Editing a minibinder against S-adenosylmethionine decarboxylase proenzyme

Target, from Pseudomonadota: MDDAKRDPGPTTPTVAVPAFAPGLHLLADFWDCRGLRDAEGIERALRKAADACGATVLAVTLHGFGDTGGITGVALLAESHISIHTWPETGYAALDIFMCGRCDPRRAVPVLETHFAPGRVTVSEHRRG

Starting binder: MSIVIKLQENGWLEVTLDGKKMMITASNFGGKELAELLNGKELDFSEQREFILKKYKENPEEVAEVIAEFLEEQFDEEVDVEKVYEELEKALQ

Here is the predicted structure of the unmutated complex.
């Protein structure tokens, strides 16, 4: 029983441990997109999305698949990452946007929506830690 | 069955069905039309809000139907469109 008896009476001081706040992770599914084969355009979109969130881009790595033209990749950030995988043959892009600190990963979504012009988007939010 | 709808500051419709959340963006109500309307302009939070409100004003029943279909698909449950309509009206007034 600890509800009414949690009086902070005589307690021994303890060293404060910094609060752990690992961040917010978004999973976004974009359907009926354009630009899913365009590696240079995708890199620009990822960098712009990171900038919109106040994140610092350390590197962007993309890999193209020959037959489909699909692109997989990641923008590595000081604040974590944005990843993408595209399926041009179905018009689908899977994105995940994870940012810690003071960045707001939700600001990345409209930048990516502007670039890919999806006809359908779902987003789920997951607090990490 | 409990349905709650909120229009967030970023223009997303936060829909909660029995405690489970999903976010519905402006693109769900006409992404190609939205892209044409923007004509190269960036989509920001105010543009998303304006587009959703415009679609709601034009045909509120259709917006409610889109939301209900997504909820049924996402959660594999039958959803009362009239209840979605009522919650949507509260959220967008």
């Amino acid at each position: 029983m600890d509800d009414a008896k949690r009086d902070p009476g005589p307690t021994t001081p303890t060293v404060a441990v910094p609060a752990f706040a690992p961040g917010l992770h978004l999973l976004a599914d974009f359907w009926d997109c354009r630009g899913l084969r365009d590696a240079e355009g995708i890199e620009r979109a990822l960098r712009k999305a990171a900038d919109a969130c106040g994140a610092t881009v350390l590197a962007v790595t993309l890999h193209g698949f020959g037959d489909t033209g699909g692109i997989t990749g990641v923008a590595l950030l000081a604040e974590s990452h944005i990843s993408i995988h595209t399926w041009p043959e179905t018009g689908y892009a899977a994105l995940d946007i994870f940012m810690c600190g003071r960045c707001d990963p939700r600001r990345a979504v409209p930048v990516l929506e502007t670039h890919f012009a999806p006809g359908r988007v779902t987003v789920s939010e997951h607090r990490r830690g | 069955m409990s349905i709650v709808i909120k229009l967030q500051e970023n223009g997303w419709l936060e829909v909660t069905l029995d405690g489970k959340k999903m976010m519905i963006t402006a693109s769900n109500f006409g992404g190609k039309e939205l892209a044409e309307l923007l004509n190269g302009k960036e989509l920001d939070f105010s543009e998303q809000r304006e587009f959703i409100l415009k679609k709601y004003k034009e045909n509120p029943e259709e917006v409610a139907e889109v939301i209900a279909e997504f909820l049924e698909e996402q959660f594999d449950e039958e959803v009362d469109v009239e209840k979605v309509y009522e919650e949507l009206e509260k959220a967008l007034q």

The site spans a target helix (Arg106 to Thr114), a loop (Ala117, Pro118) and a strand (Arg120 to Glu125). The binder has 93 residues, so higher numbers always belong to the target; lower numbers are the binder's unless marked. Initially, Met23 pairs its backbone with Val123, Trp12 lies between the target's helix and strand, Thr25 and Ser27 hydrogen-bond to Glu113, and Phe45 rests against Arg107 and Pro110.

All structures and binding effects here come from computation, with nothing measured. Each mutant is built on, and compared with, the baseline, meaning the best design so far.

1. Does T25N+F45E strengthen the binder's hold on the target? Prediction: No, binding gets much weaker. Loop residue Thr25 had hydrogen-bonded to Glu113 and touched Val121, while Phe45, on the second helix, covered Arg107 and Pro110. The mutant cannot be placed reliably on the target. Both edits remove nonpolar surface, a plausible cost, but their effects cannot be separated.

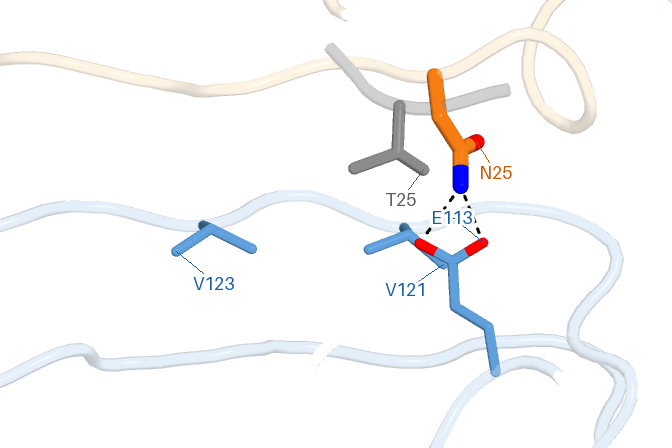
T25N near target Glu113, Val121 and Val123, with the old side chain gray, the new one orange and target residues blue. Here and below, any dashes link polar atoms that lie close in one sampled model; some don't hold up in repeat predictions, and the text doesn't count them.

2. How would W12I change the interaction? Prediction: It would weaken it greatly. From the binder's second strand, Trp12 reaches Arg106, Val109 and Val123. With isoleucine, no dependable bound arrangement emerges. The shorter, branched side chain probably cannot span the helix and strand as the broad indole ring does.

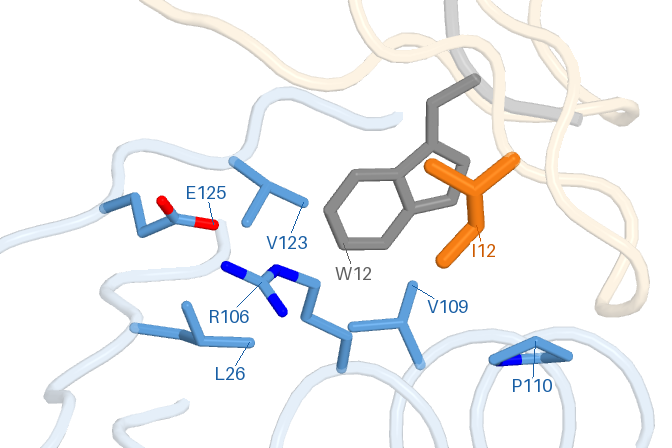
W12I with target Arg106, Val109 and Val123 among its neighbors.

3. Does Q48Y raise binding? Prediction: It does. Gln48, on the second helix, only grazes Pro110 and Glu113. Tyrosine lies against both and hydrogen-bonds to Glu113, so a ring with a polar tip seems to suit this mixed patch. Ala35 also gains contact with Thr114 and Ala117, although Phe45 leaves Pro110 and Leu43 loses a backbone hydrogen bond to Thr114. Q48Y joins the baseline.

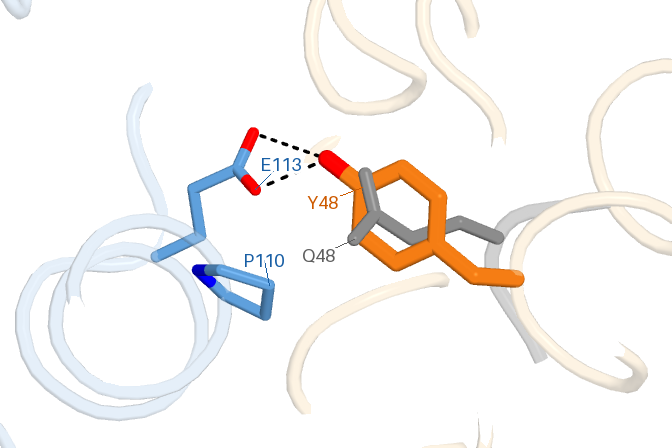
Q48Y beside target Pro110 and Glu113.

4. Is E50R+V66A bad news for binding? Prediction: No, good news: binding rises. Neither position, on the second and third helices respectively, touches the target consistently before or after. Phe45 regains Pro110, perhaps through a small adjustment of the helices, but the contacts explain little and neither edit can be credited alone. Both are carried forward.

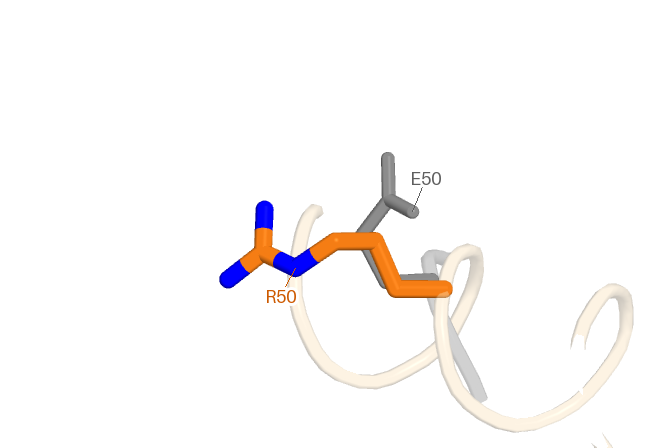
E50R, with no target residue near enough to draw.

5. What does T25F+A26V mean for target engagement? Prediction: Probably weaker engagement. In the loop, Phe25 gives up threonine's hydrogen bond to Glu113 and meets Val109, Val121 and Val123, while position 26 moves from brushing Glu113 to brushing Val121 and Thr122. The binder shifts: residue 25 now pairs with the Val123 backbone, Met23 slides along to Glu125, and Trp12 leaves Val109. The new hydrophobic contacts apparently do not repay these changes.

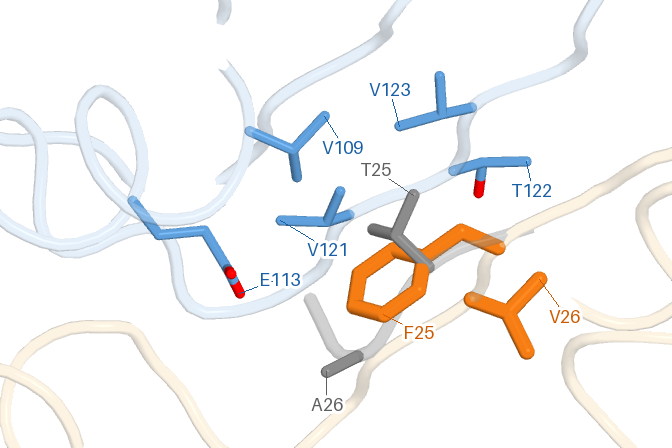
T25F+A26V near target Val109, Glu113, Val121 and Val123, with the old binder laid onto the new pose.

6. Does G31M+F45E tighten the hold on the target? Prediction: No, binding gets far weaker. Gly31, on the first helix, sits lightly by Ala117 and Pro118, whereas methionine skims Glu113 and Thr114. Glu45 forms a salt bridge with Arg107 but gives up Pro110, and Thr25 loses Val121. Lost nonpolar contact may outweigh the new charge pair, though either edit could be responsible.

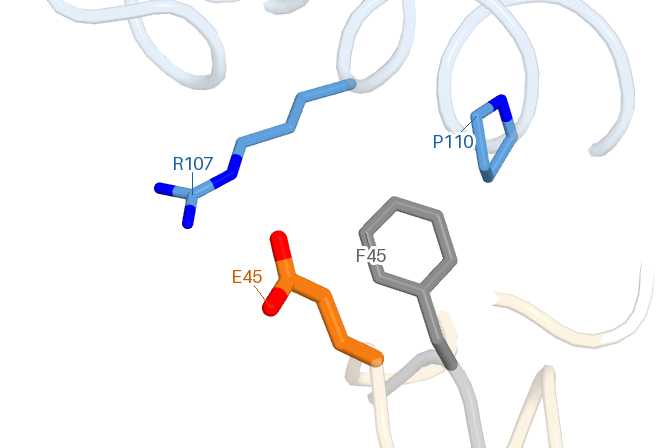
F45E beside target Arg107 and Pro110.

7. How would A26V alone change the interaction? Prediction: It would weaken it sharply. Alanine and valine both make only glancing contact with Glu113, so the contacts do not explain the drop. One possibility is that a branched side chain strains the loop between Thr25 and Ser27, the two Glu113 partners.

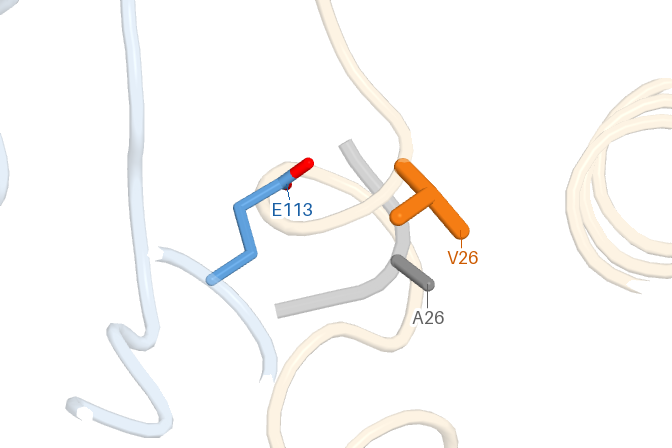
A26V near target Glu113.

8. Does F45E+Y56R raise binding? Prediction: It doesn't; it lowers it a great deal. Glu45 again pairs with Arg107 and lacks phenylalanine's contact with Pro110. Position 56, on the same helix, stays clear of the target as either residue. The salt bridge looks like a poor trade for the ring, but Y56R could also disturb the binder's fold.

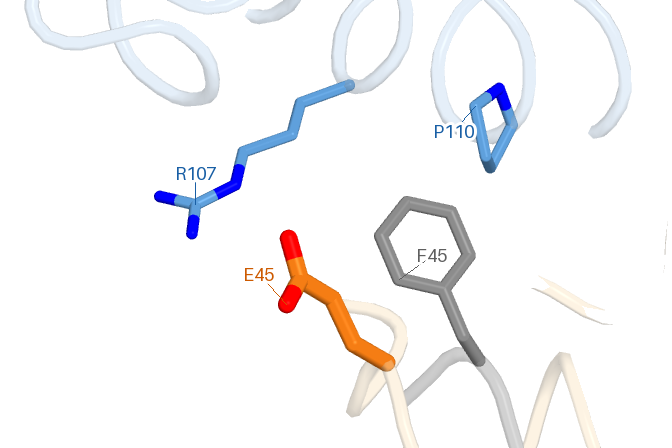
F45E with target Arg107 and Pro110.

9. Is T25F alone bad news for binding? Prediction: Yes, binding suffers badly. Threonine offers Glu113 a hydroxyl and Val121 a small nonpolar surface. Phenylalanine is bulkier and lacks the hydroxyl, which may be why this mutant finds no convincing position on the target. T25F and A26V each do worse alone than together, and the contacts leave the reason open.

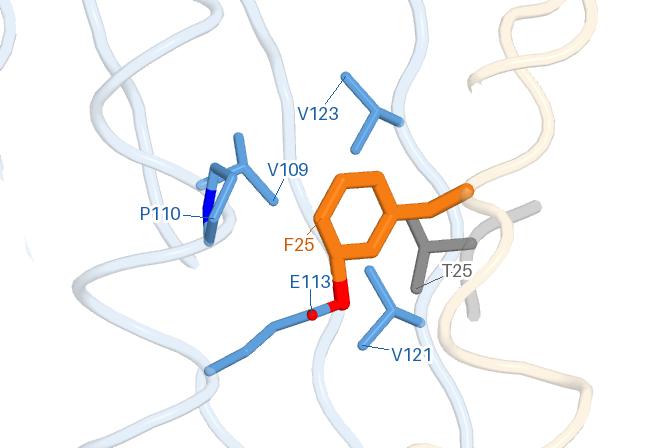
T25F with target Val109, Glu113, Val121 and Val123 among its neighbors.

10. What does T25F+F45E mean for target engagement? Prediction: Probably much weaker engagement. Phe25 spreads over Val109, Glu113, Val121 and Val123, and Glu45 keeps only a salt bridge to Arg107. The binder shifts, with residue 25 taking over Met23's backbone pairing to Val123. Both loop hydrogen bonds to Glu113 disappear, suggesting that extra hydrophobic contact is no substitute for the original alignment.

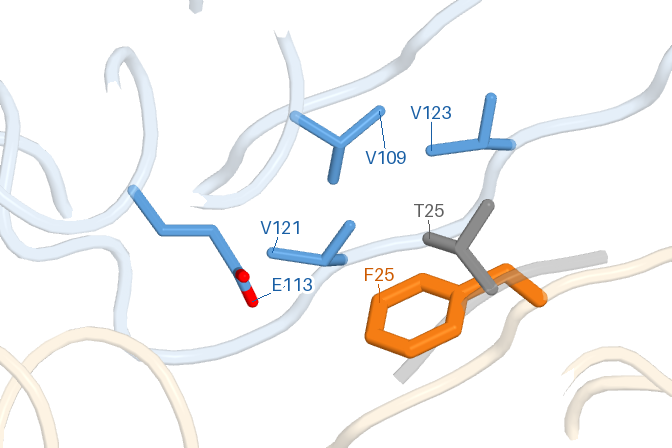
T25F near target Val109, Glu113, Val121 and Val123, with the old binder laid onto the new pose.

11. Does G31M alone strengthen the binder's hold? Prediction: No, binding gets much weaker. Where glycine sat close to Ala117 and Pro118, methionine presses against Glu113 and Thr114, and Ala35 loses Ala117. The long side chain may prop the first helix away from the target loop. This edit is therefore costly even without F45E.

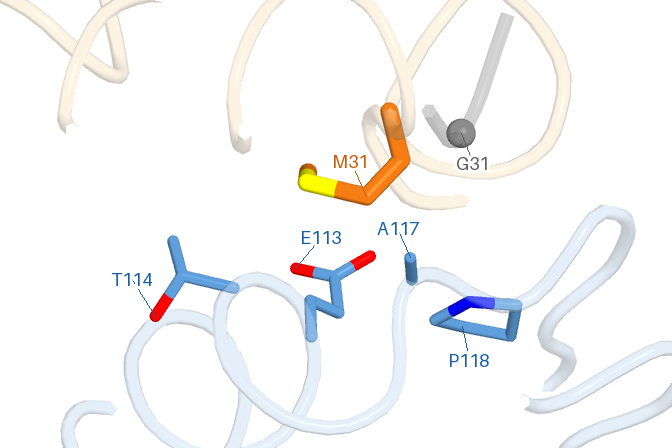
G31M among target Glu113, Thr114, Ala117 and Pro118.

12. How would F29K change the interaction? Prediction: It would weaken it severely. Loop residue Phe29 has no lasting target contact, yet with lysine the binder's placement becomes uncertain. Lost contacts cannot account for this. The ring may support the loop from within the binder, or a positive charge may be unwelcome near Arg120.

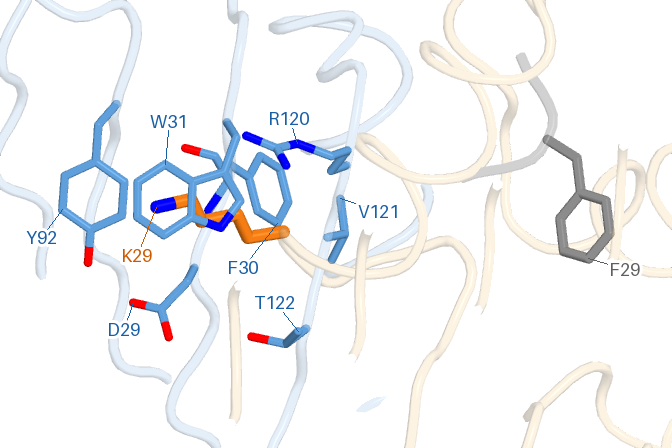
F29K laid onto the baseline's pose, near target Trp31, Arg120, Val121 and Thr122.

13. Does M23Y raise binding? Prediction: It does. On the third strand, tyrosine keeps methionine's backbone hydrogen bond with Val123 and its contacts with Val123 and Glu125. A flat, rigid ring may cover this strand better, though its partners are unchanged. Elsewhere, Leu38 replaces Leu43 and Phe45 at Pro110, and Glu42 forms a salt bridge with Arg107 as Phe45 withdraws. M23Y enters the baseline.

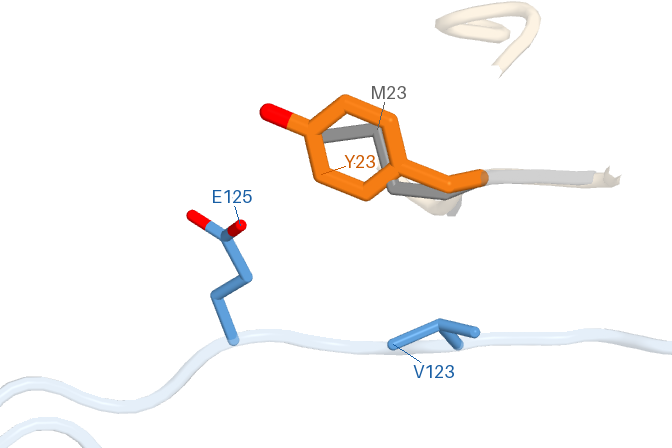
M23Y beside target Val123 and Glu125.

14. Is E42L+F70Y bad news for binding? Prediction: Yes, binding suffers heavily. Leucine at loop position 42 cannot keep the salt bridge to Arg107. On the third helix, Phe70 touches target Trp31, Arg120, Val121 and Thr122, while tyrosine retains only Arg120 and Thr122. Its hydroxyl may fit poorly in this largely nonpolar spot, but either loss could drive the result.

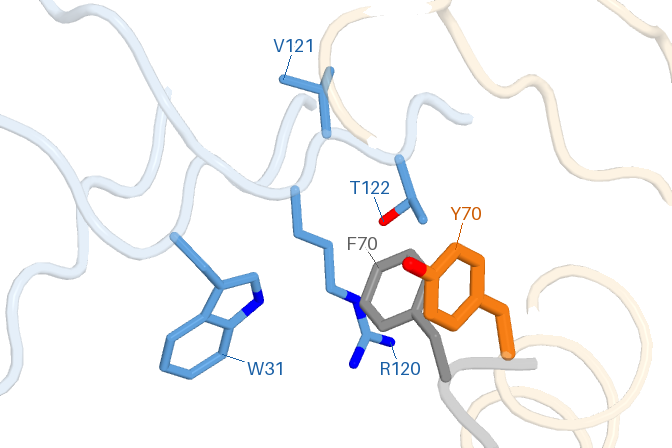
F70Y among target Trp31, Arg120, Val121 and Thr122.

15. What does G31S mean for target engagement? Prediction: Probably far weaker engagement. Serine adds a hydrogen bond to the Pro118 backbone, which glycine merely approached. However, Ser27 loses Pro118, and Ala35 loses Thr114 and Ala117. Since methionine also dislodged Ala35 from Ala117, even a small side chain here seems to hinder the helix's close approach.

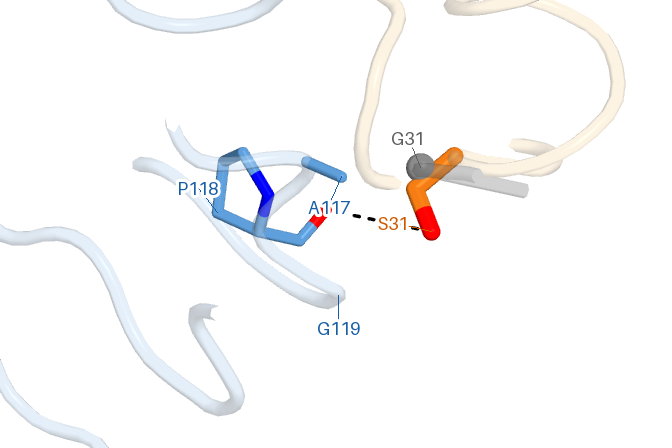
G31S beside target Ala117, Pro118 and Gly119.

16. Does L38Y strengthen the binder's hold? Prediction: No, binding gets much weaker. Leu38, on the first helix, rests against Pro110, whereas tyrosine only brushes Thr114. Tyr48 picks up Pro110, but Phe70 loses Val121. The larger ring probably does not fit the space that leucine fills.

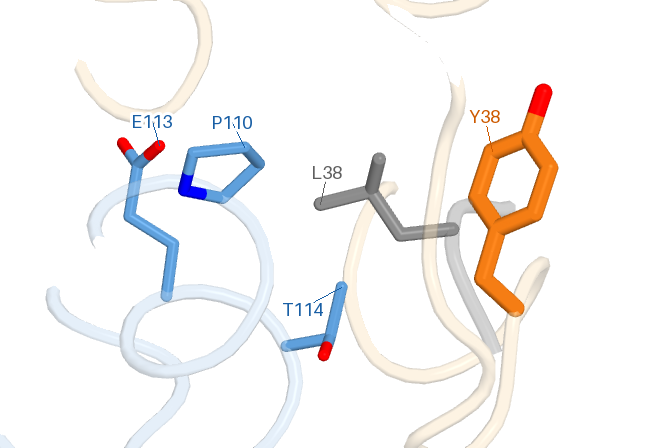
L38Y near target Pro110, Glu113 and Thr114.

The best design is mutant 13, carrying M23Y+Q48Y+E50R+V66A. It is predicted to bind far better than the starting binder, with a confidently modelled interface.

Final binder: MSIVIKLQENGWLEVTLDGKKMYITASNFGGKELAELLNGKELDFSEYRRFILKKYKENPEEVAEAIAEFLEEQFDEEVDVEKVYEELEKALQ

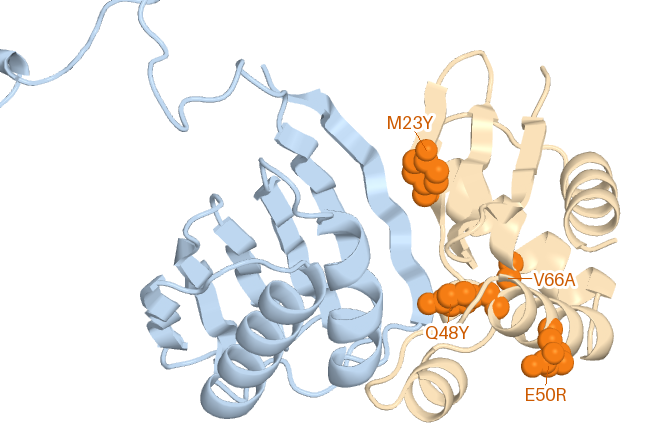
The final complex, with the target pale blue, the binder pale orange and side chains that differ from the start as orange spheres.

What does this target want from a binder? Along its strand, the predictions favor backbone pairing to Val123 from position 23, where tyrosine beats methionine, and a broad tryptophan at 12 reaching Val109 and Val123. They favor a compact loop, with Thr25 and Ser27 donating hydrogen bonds to Glu113, alanine at 26 and phenylalanine at 29. Asn28 bonds to the Val121 backbone and Glu73 pairs with Arg120, though neither was varied.

Against the target's helix and loop, the predictions favor glycine at 31, leaving Ala35 close to Thr114 and Ala117, and leucine at 38 for Pro110. Tyr48 helped when introduced, although it is not a steady contact in the final model. Glu42 opposite Arg107, Phe70 against target Trp31, and the Arg50 and Ala66 pair are supported only by joint edits.

The predictions argue against shrinking Trp12, adding bulk at 25, 26, 31 or 38, and placing lysine at 29. Every mutant with Glu45 also fared poorly, though that edit was never tried alone. A new hydrogen bond or salt bridge seems worth little here when it costs close nonpolar contact.